# A minibinder against the Hirschia STAS protein

One loop glutamate stood out on the target, the sulfate transporter/antisigma-factor antagonist STAS from Hirschia: four side chains of the starting 76-residue minibinder converged on it. All structures and binding effects described here were computed, and none was measured.

Target: MVEELATPQLEKIIQLESRLTGRAVDSLHLFLLEKSGTDDPILIDASEVTLIDTTAIQVLLSAEKECISREKQFQNNNMSSDFIGAMTTLGLANVVDRWRDGNV

Starting binder: SPKTQEEKIREYAAALKKELPAIIARAKRKNPNISEAELRAYIKKRALYAVNILETADKVKFSPEEKEEIFELMIA

Structure prediction before any mutation:
């Protein structure tokens, strides 16, 4: 078997929309469900998020749990201050810490 | 054979360059009157975020100087 050279693939990055509510959450959920059927890692860029609701947070937590159970990479280490603030307000500061630390 | 660090830099820059039109389009959707300087800063910010995400996933590490080189090659 010929060893293949690794090529970085920006399309593997899931850039979250600025406003993660309503229809945007539905789209994210469907996309992550499609990814769960593949071997692709889940690499989240939450840097532009300005508003996020609890449903979106649940979707991301479910994706992390799925990745852990299947020994797939889950990474959400590029969170905006609004994203972190929303998580902290909901009492999820330990999740924020886990996601920030999971890069290393 | 294993890739050299210089080969990895060129590959990251090429991958980012392929996404450059989409990055520009996103910037202009957010700010239709974006200046040239603001657009360049946005492209650089997006590129550096993408490199940081992918280097972790690919288990590679770039110095700040190497990340600057990747960006310069992306926009060359």
């Amino acid at each position: 078997m010929v060893e293949e050279l690794a090529t970085p693939q920006l399309e593997k990055i899931i850039q979250l929309e600025s406003r993660l509510t309503g229809r945007a959450v539905d789209s994210l959920h469907l996309f992550l469900l499609e990814k769960s059927g593949t071997d692709d890692p889940i690499l989240i860029d939450a840097s532009e998020v300005t508003l996020i609701d609890t449903t979106a947070i649940q979707v991301l937590l479910s994706a992390e749990k799925e990745c852990i159970s299947r020994e797939k990479q889950f990474q959400n280490n590029n969170m905006s201050s609004d994203f972190i603030g929303a998580m902290t307000t909901l009492g999820l500061a330990n999740v924020v810490d886990r996601w920030r630390d999971g890069n290393v | 054979s294993p890739k050299t660090q210089e080969e990895k830099i060129r590959e990251y820059a090429a991958a980012l360059k392929k996404e450059l039109p989409a990055i520009i389009a996103r910037a202009k959707r957010k700010n239709p009157n974006i200046s040239e300087a603001e657009l360049r800063a946005y492209i650089k910010k997006r590129a550096l975020y993408a490199v940081n995400i992918l280097e972790t996933a690919d288990k590679v590490k770039f110095s700040p100087e190497e990340k600057e080189e990747i960006f310069e090659l992306m926009i060359a």

That glutamate, Glu48, met binder Arg26 and Lys30 from helix 1, and Tyr42 and Arg46 from helix 2. Binder Leu16, Ile53, Leu54 and Ala57 covered a hydrophobic patch formed by target Leu10, Ile13 and Leu43. Each variant was built on the reference, the best design up to that point.

## E11K/Y12F/K30E

When E11K/Y12F/K30E was introduced, the predicted complex was about as tight as before, and the swaps were dropped. Binder positions 11 and 12, in helix 1, still rested on target Pro8. Position 30 left target Glu48 and brought a like charge near target Glu17, without evident net cost.

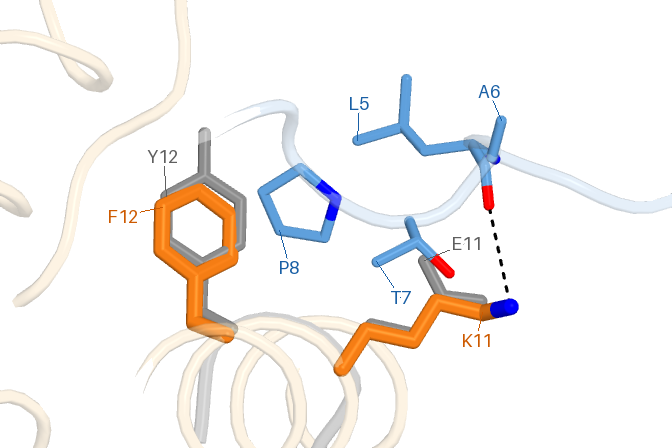
E11K and Y12F beside target Leu5, Ala6, Thr7 and Pro8, with old side chains gray, new ones orange and target residues blue. Here and below, any dashes link polar atoms that lie close in one sampled model; only those that persist from model to model count as bonds in the text.

## Y49A

Of the reference and the Y49A variant, the better predicted binder was the variant, which became the reference. The helix 2 tyrosine had lain against target Ser47 and Asn78, whereas alanine only grazed Asp45 and Asn78. The benefit may have been indirect: binder Ala15 reached target Leu10, binder Asp58 hydrogen-bonded to target Gln9, and binder Glu19 escaped the like charge of target Glu11.

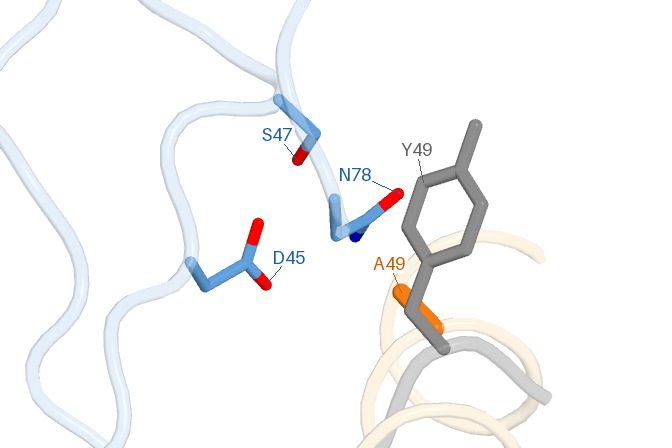
Y49A beside target Asp45, Ser47 and Asn78.

## K3V/A49Y

The K3V/A49Y variant was predicted to associate less readily than the reference. Binder Val3, in a loop, lost the lysine's faint contact with target Ala6 and Thr7. Binder Tyr49 recovered its old packing, but those three indirect changes were undone.

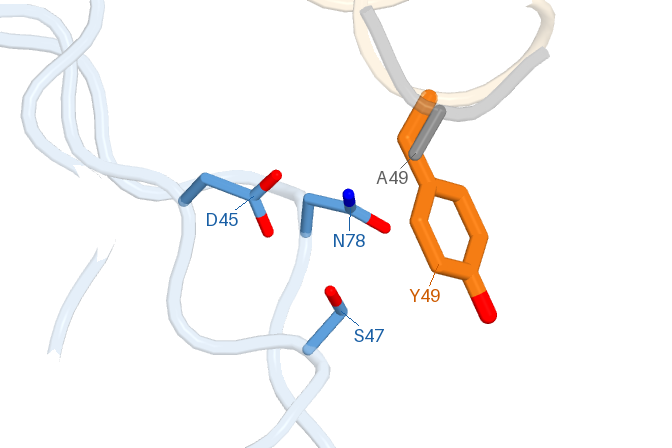
A49Y beside target Asp45, Ser47 and Asn78.

## K8I/A49Y/D58N

With K8I/A49Y/D58N, the target was expected to be held more weakly. Binder position 8, in helix 1, made no lasting contact either way, and position 58, in helix 2, traded its hydrogen bond to target Gln9 for contact with Ala6. As Tyr49 returned, binder Ala15 again lost target Leu10.

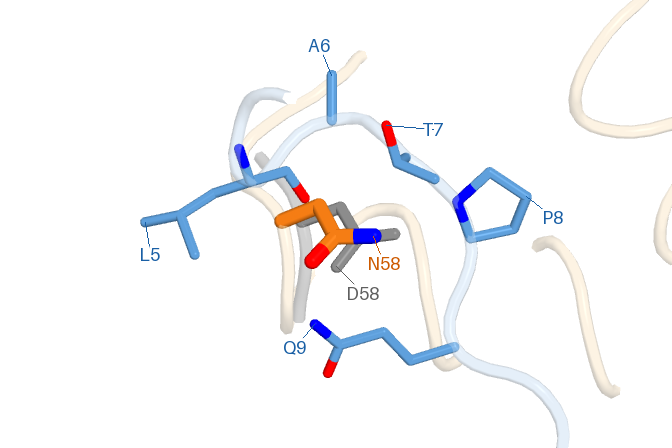
D58N beside target Leu5 through Gln9.

## R46Q/A49Y/A50I

In the R46Q/A49Y/A50I variant, predicted recognition of the target was far poorer, and the binder could not be placed reliably. Its Arg46 had formed salt bridges with target Asp45 and Glu48, which neutral glutamine cannot do. Its Ile50 may also have crowded target Leu10 and Ile13, but neither cause was isolated.

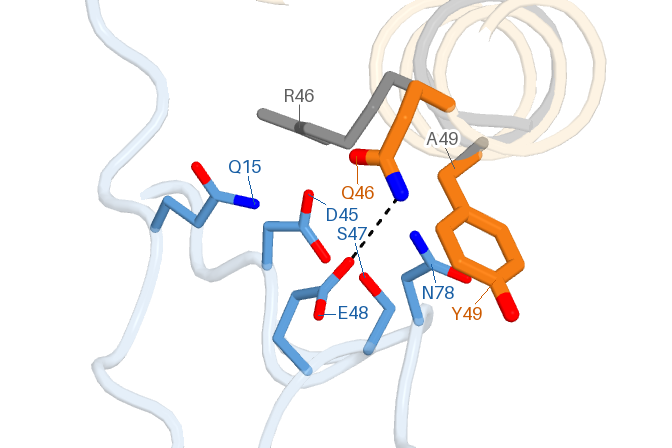
R46Q and A49Y beside target Gln15, Asp45, Ser47, Glu48 and Asn78.

## A15H/E19M/A49F

The A15H/E19M/A49F variant was modelled as a far weaker binder, again without a trustworthy structure. Binder Ala15 had sat against target Pro8 and Leu10, so histidine may have been too bulky. Replacing binder Glu19, also on target Leu10, or adding a ring at position 49 could equally have contributed.

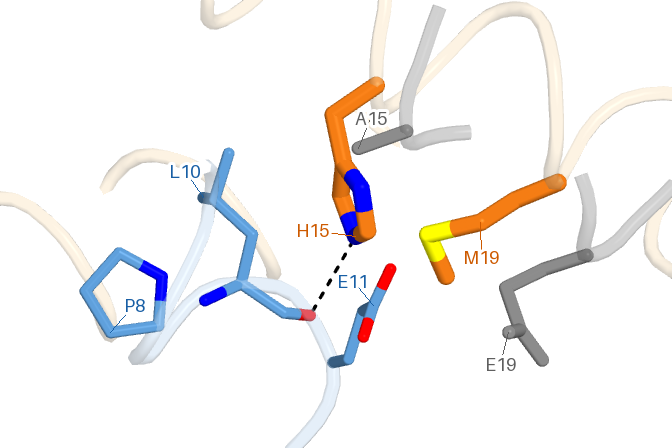
A15H and E19M beside target Pro8, Leu10 and Glu11.

## K3V

When K3V was introduced alone, predicted binding was essentially unchanged, and the reference stood. Valine settled on target Leu5, where lysine had brushed Ala6 and Thr7. This pointed to the tyrosine as the liability in K3V/A49Y.

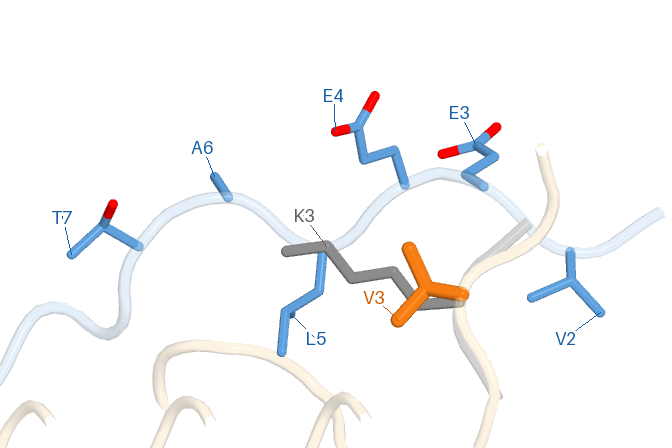
K3V beside target Val2 through Thr7.

## A15G/D58N

Between the reference and A15G/D58N, the prediction favored the variant, and both swaps were carried forward. Binder Gly15 gave up target Pro8 and scarcely reached Leu10, while binder Asn58 lost the hydrogen bond to target Gln9. These losses did not explain the gain.

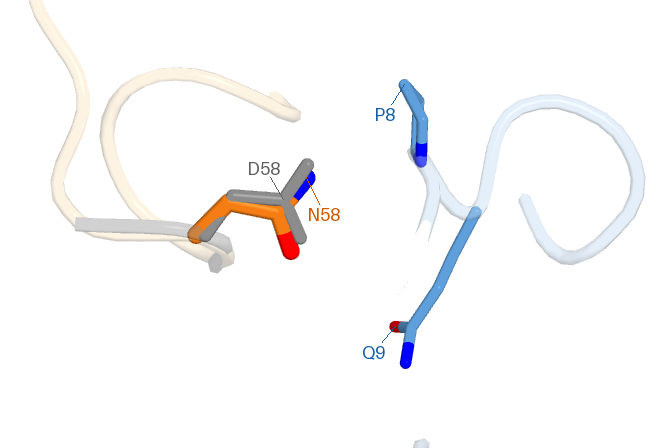
D58N beside target Pro8 and Gln9.

## R26Q

The R26Q variant was computed to associate far less readily. Binder Arg26 had lain along target Gln15, hydrogen-bonded to the target's Leu16 backbone and formed salt bridges with its Glu17 and Glu48. Glutamine merely skimmed Glu48, and binder Lys30 lost a hydrogen bond to target Ser18. This acidic site apparently needed arginine's reach and charge.

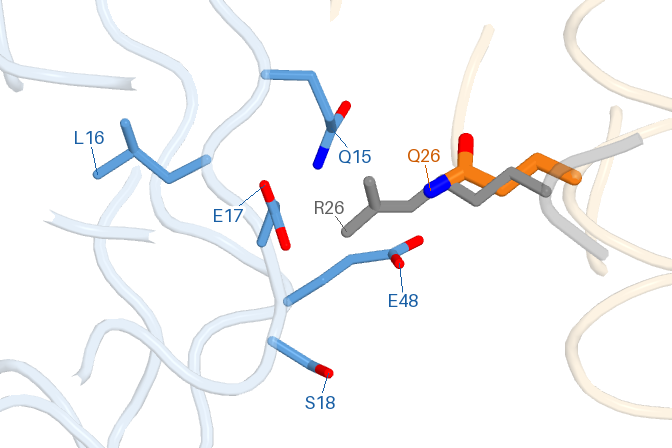
R26Q beside target Gln15, Leu16, Glu17, Ser18 and Glu48.

## E19Q/A49Y/I70M

With E19Q/A49Y/I70M, the target was expected to be held more tightly, and this became the reference. Binder Glu19 had hardly met target Glu11, whereas Gln19 nestled against both Leu10 and Glu11, plausibly because the amide avoided repulsion. Binder Tyr49 regained target Ser47 and Asn78, and position 70, in helix 3, stayed off the interface. No swap could be credited alone, but tyrosine was evidently acceptable in this setting.

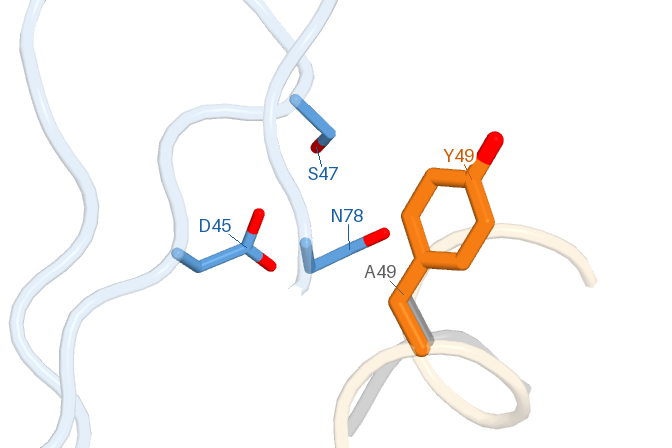
A49Y beside target Asp45, Ser47 and Asn78.

## K3V on the new reference

In this K3V variant, predicted recognition was intact but no better, so lysine stayed. It had no persistent target contact, and valine only brushed target Leu5.

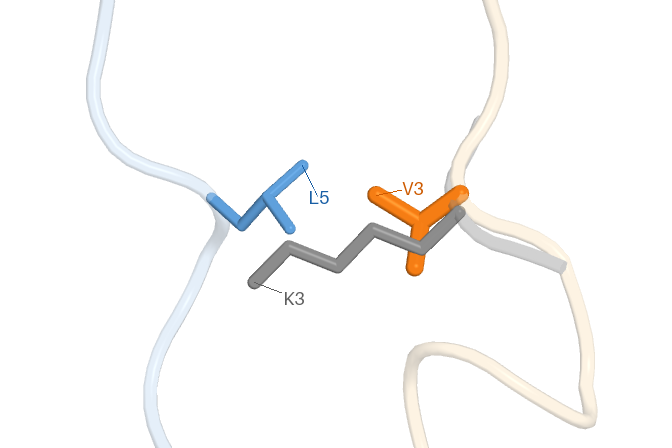
K3V beside target Leu5.

## Y12F

The Y12F variant was a weaker predicted binder than the reference. Either ring made only glancing contact with target Leu10, leaving the hydroxyl's contribution unexplained.

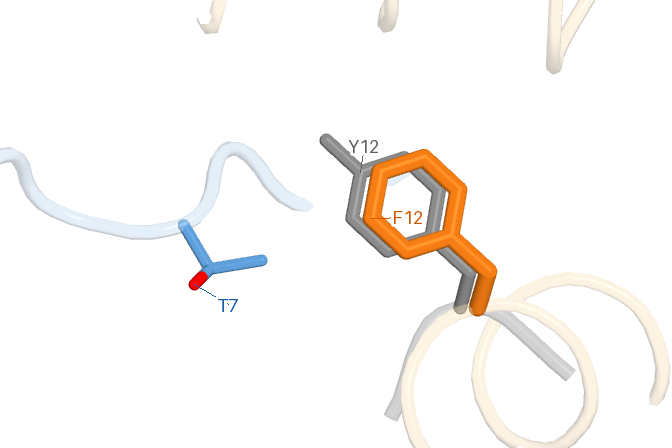
Y12F beside target Thr7.

## Y12W/L16F/A50G

When Y12W/L16F/A50G was introduced, the modelled complex was far weaker. The binder shifted: its Trp12 pressed on target Leu10, Phe16 lost the leucine's hold there, and Gly50 made little contact. Binder Ile53 lost target Asp45 and its backbone hydrogen bond to target Gln75. Larger rings may have displaced the helices, or glycine may have loosened helix 2.

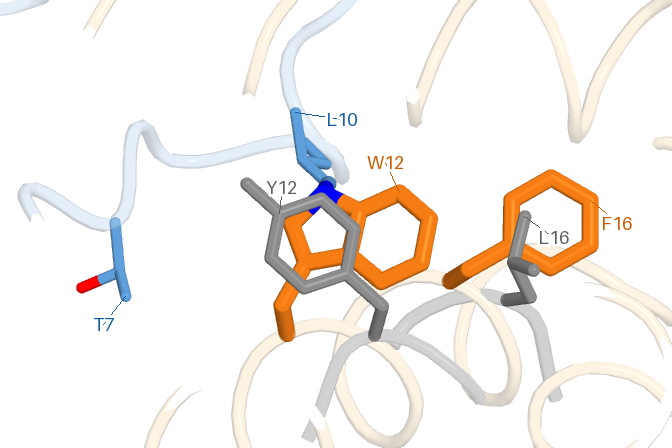
Y12W and L16F beside target Thr7 and Leu10.

## Y49N/A57L/N58E

Of the reference and Y49N/A57L/N58E, neither was clearly the better predicted binder, and the reference stayed. Binder Asn49 hydrogen-bonded to target Ser47 and Asn78, and binder Glu58 grazed target Gln9. Binder Leu57 extended its packing from target Leu43 to Gln9 and Gln73, but backbone hydrogen bonds to target Gln73 and Gln75 disappeared. Gains and losses may have cancelled.

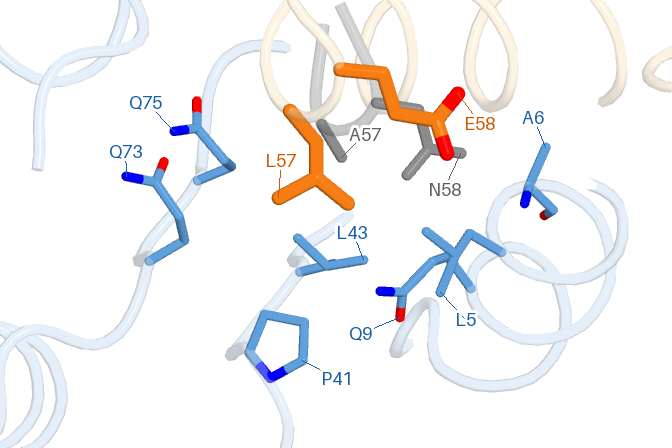
A57L and N58E beside target residues including Gln9, Leu43, Gln73 and Gln75.

## N58D

The N58D variant was predicted to associate far less readily. Binder Asn58 had no stable contact, and aspartate only just reached target Gln9, but binder Ala57 lost its backbone hydrogen bond to target Gln75. A disturbance of helix 2 seemed likelier than charge alone, since glutamate had been tolerated here alongside other swaps.

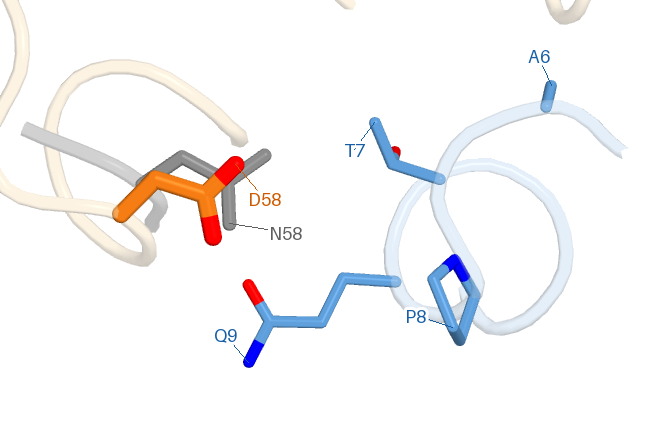
N58D beside target Ala6 through Gln9.

## G15L

With G15L, the target was expected to be held far more weakly. Leucine lay against target Pro8 and Leu10, where glycine had hardly touched, and binder Ala50 also gained target Leu10. Added contacts did not explain the loss, though bulk may have hindered the close approach of helix 1.

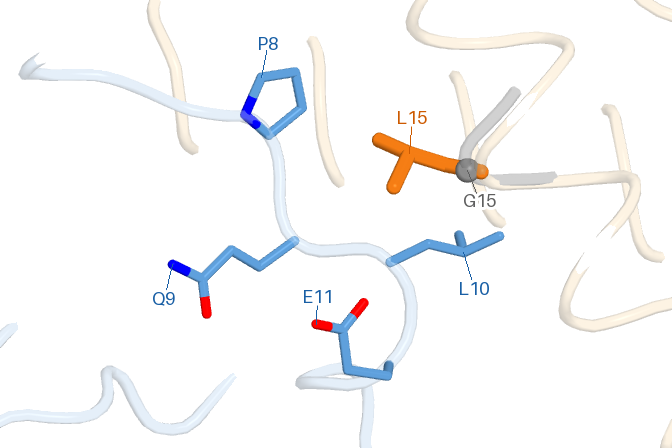
G15L beside target Pro8 through Glu11.

## The final design: A15G/E19Q/D58N/I70M

The best design emerged from E19Q/A49Y/I70M and was predicted to bind far better than the start.

Final binder: SPKTQEEKIREYAAGLKKQLPAIIARAKRKNPNISEAELRAYIKKRALYAVNILETANKVKFSPEEKEEMFELMIA

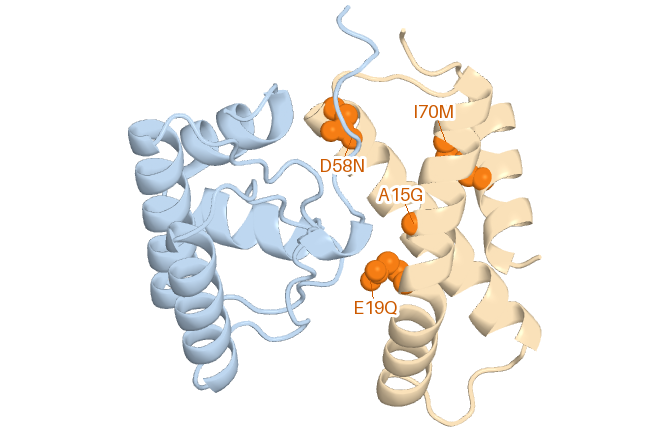
The final complex, with the target pale blue, the binder pale orange and side chains differing from the start as orange spheres.

The predictions favored positive and hydrogen-bonding side chains around target Glu48 and Gln15: binder Arg26 most clearly, accompanied by Tyr42, Arg46 and the seemingly more replaceable Lys30. Aliphatic binder Leu16, Ile53, Leu54 and Ala57 covered the hydrophobic patch, with backbone hydrogen bonds tying helix 2 to target Gln73 and Gln75.

Elsewhere on the binder, they favored Tyr12, a tiny residue at 15, Asn58 and, less certainly, neutral Gln19, while the preference at 49 depended on context. They argued against neutralizing Arg26, removing the Tyr12 hydroxyl, enlarging position 15, restoring Asp58, or combining larger rings at 12 and 16 with glycine at 50.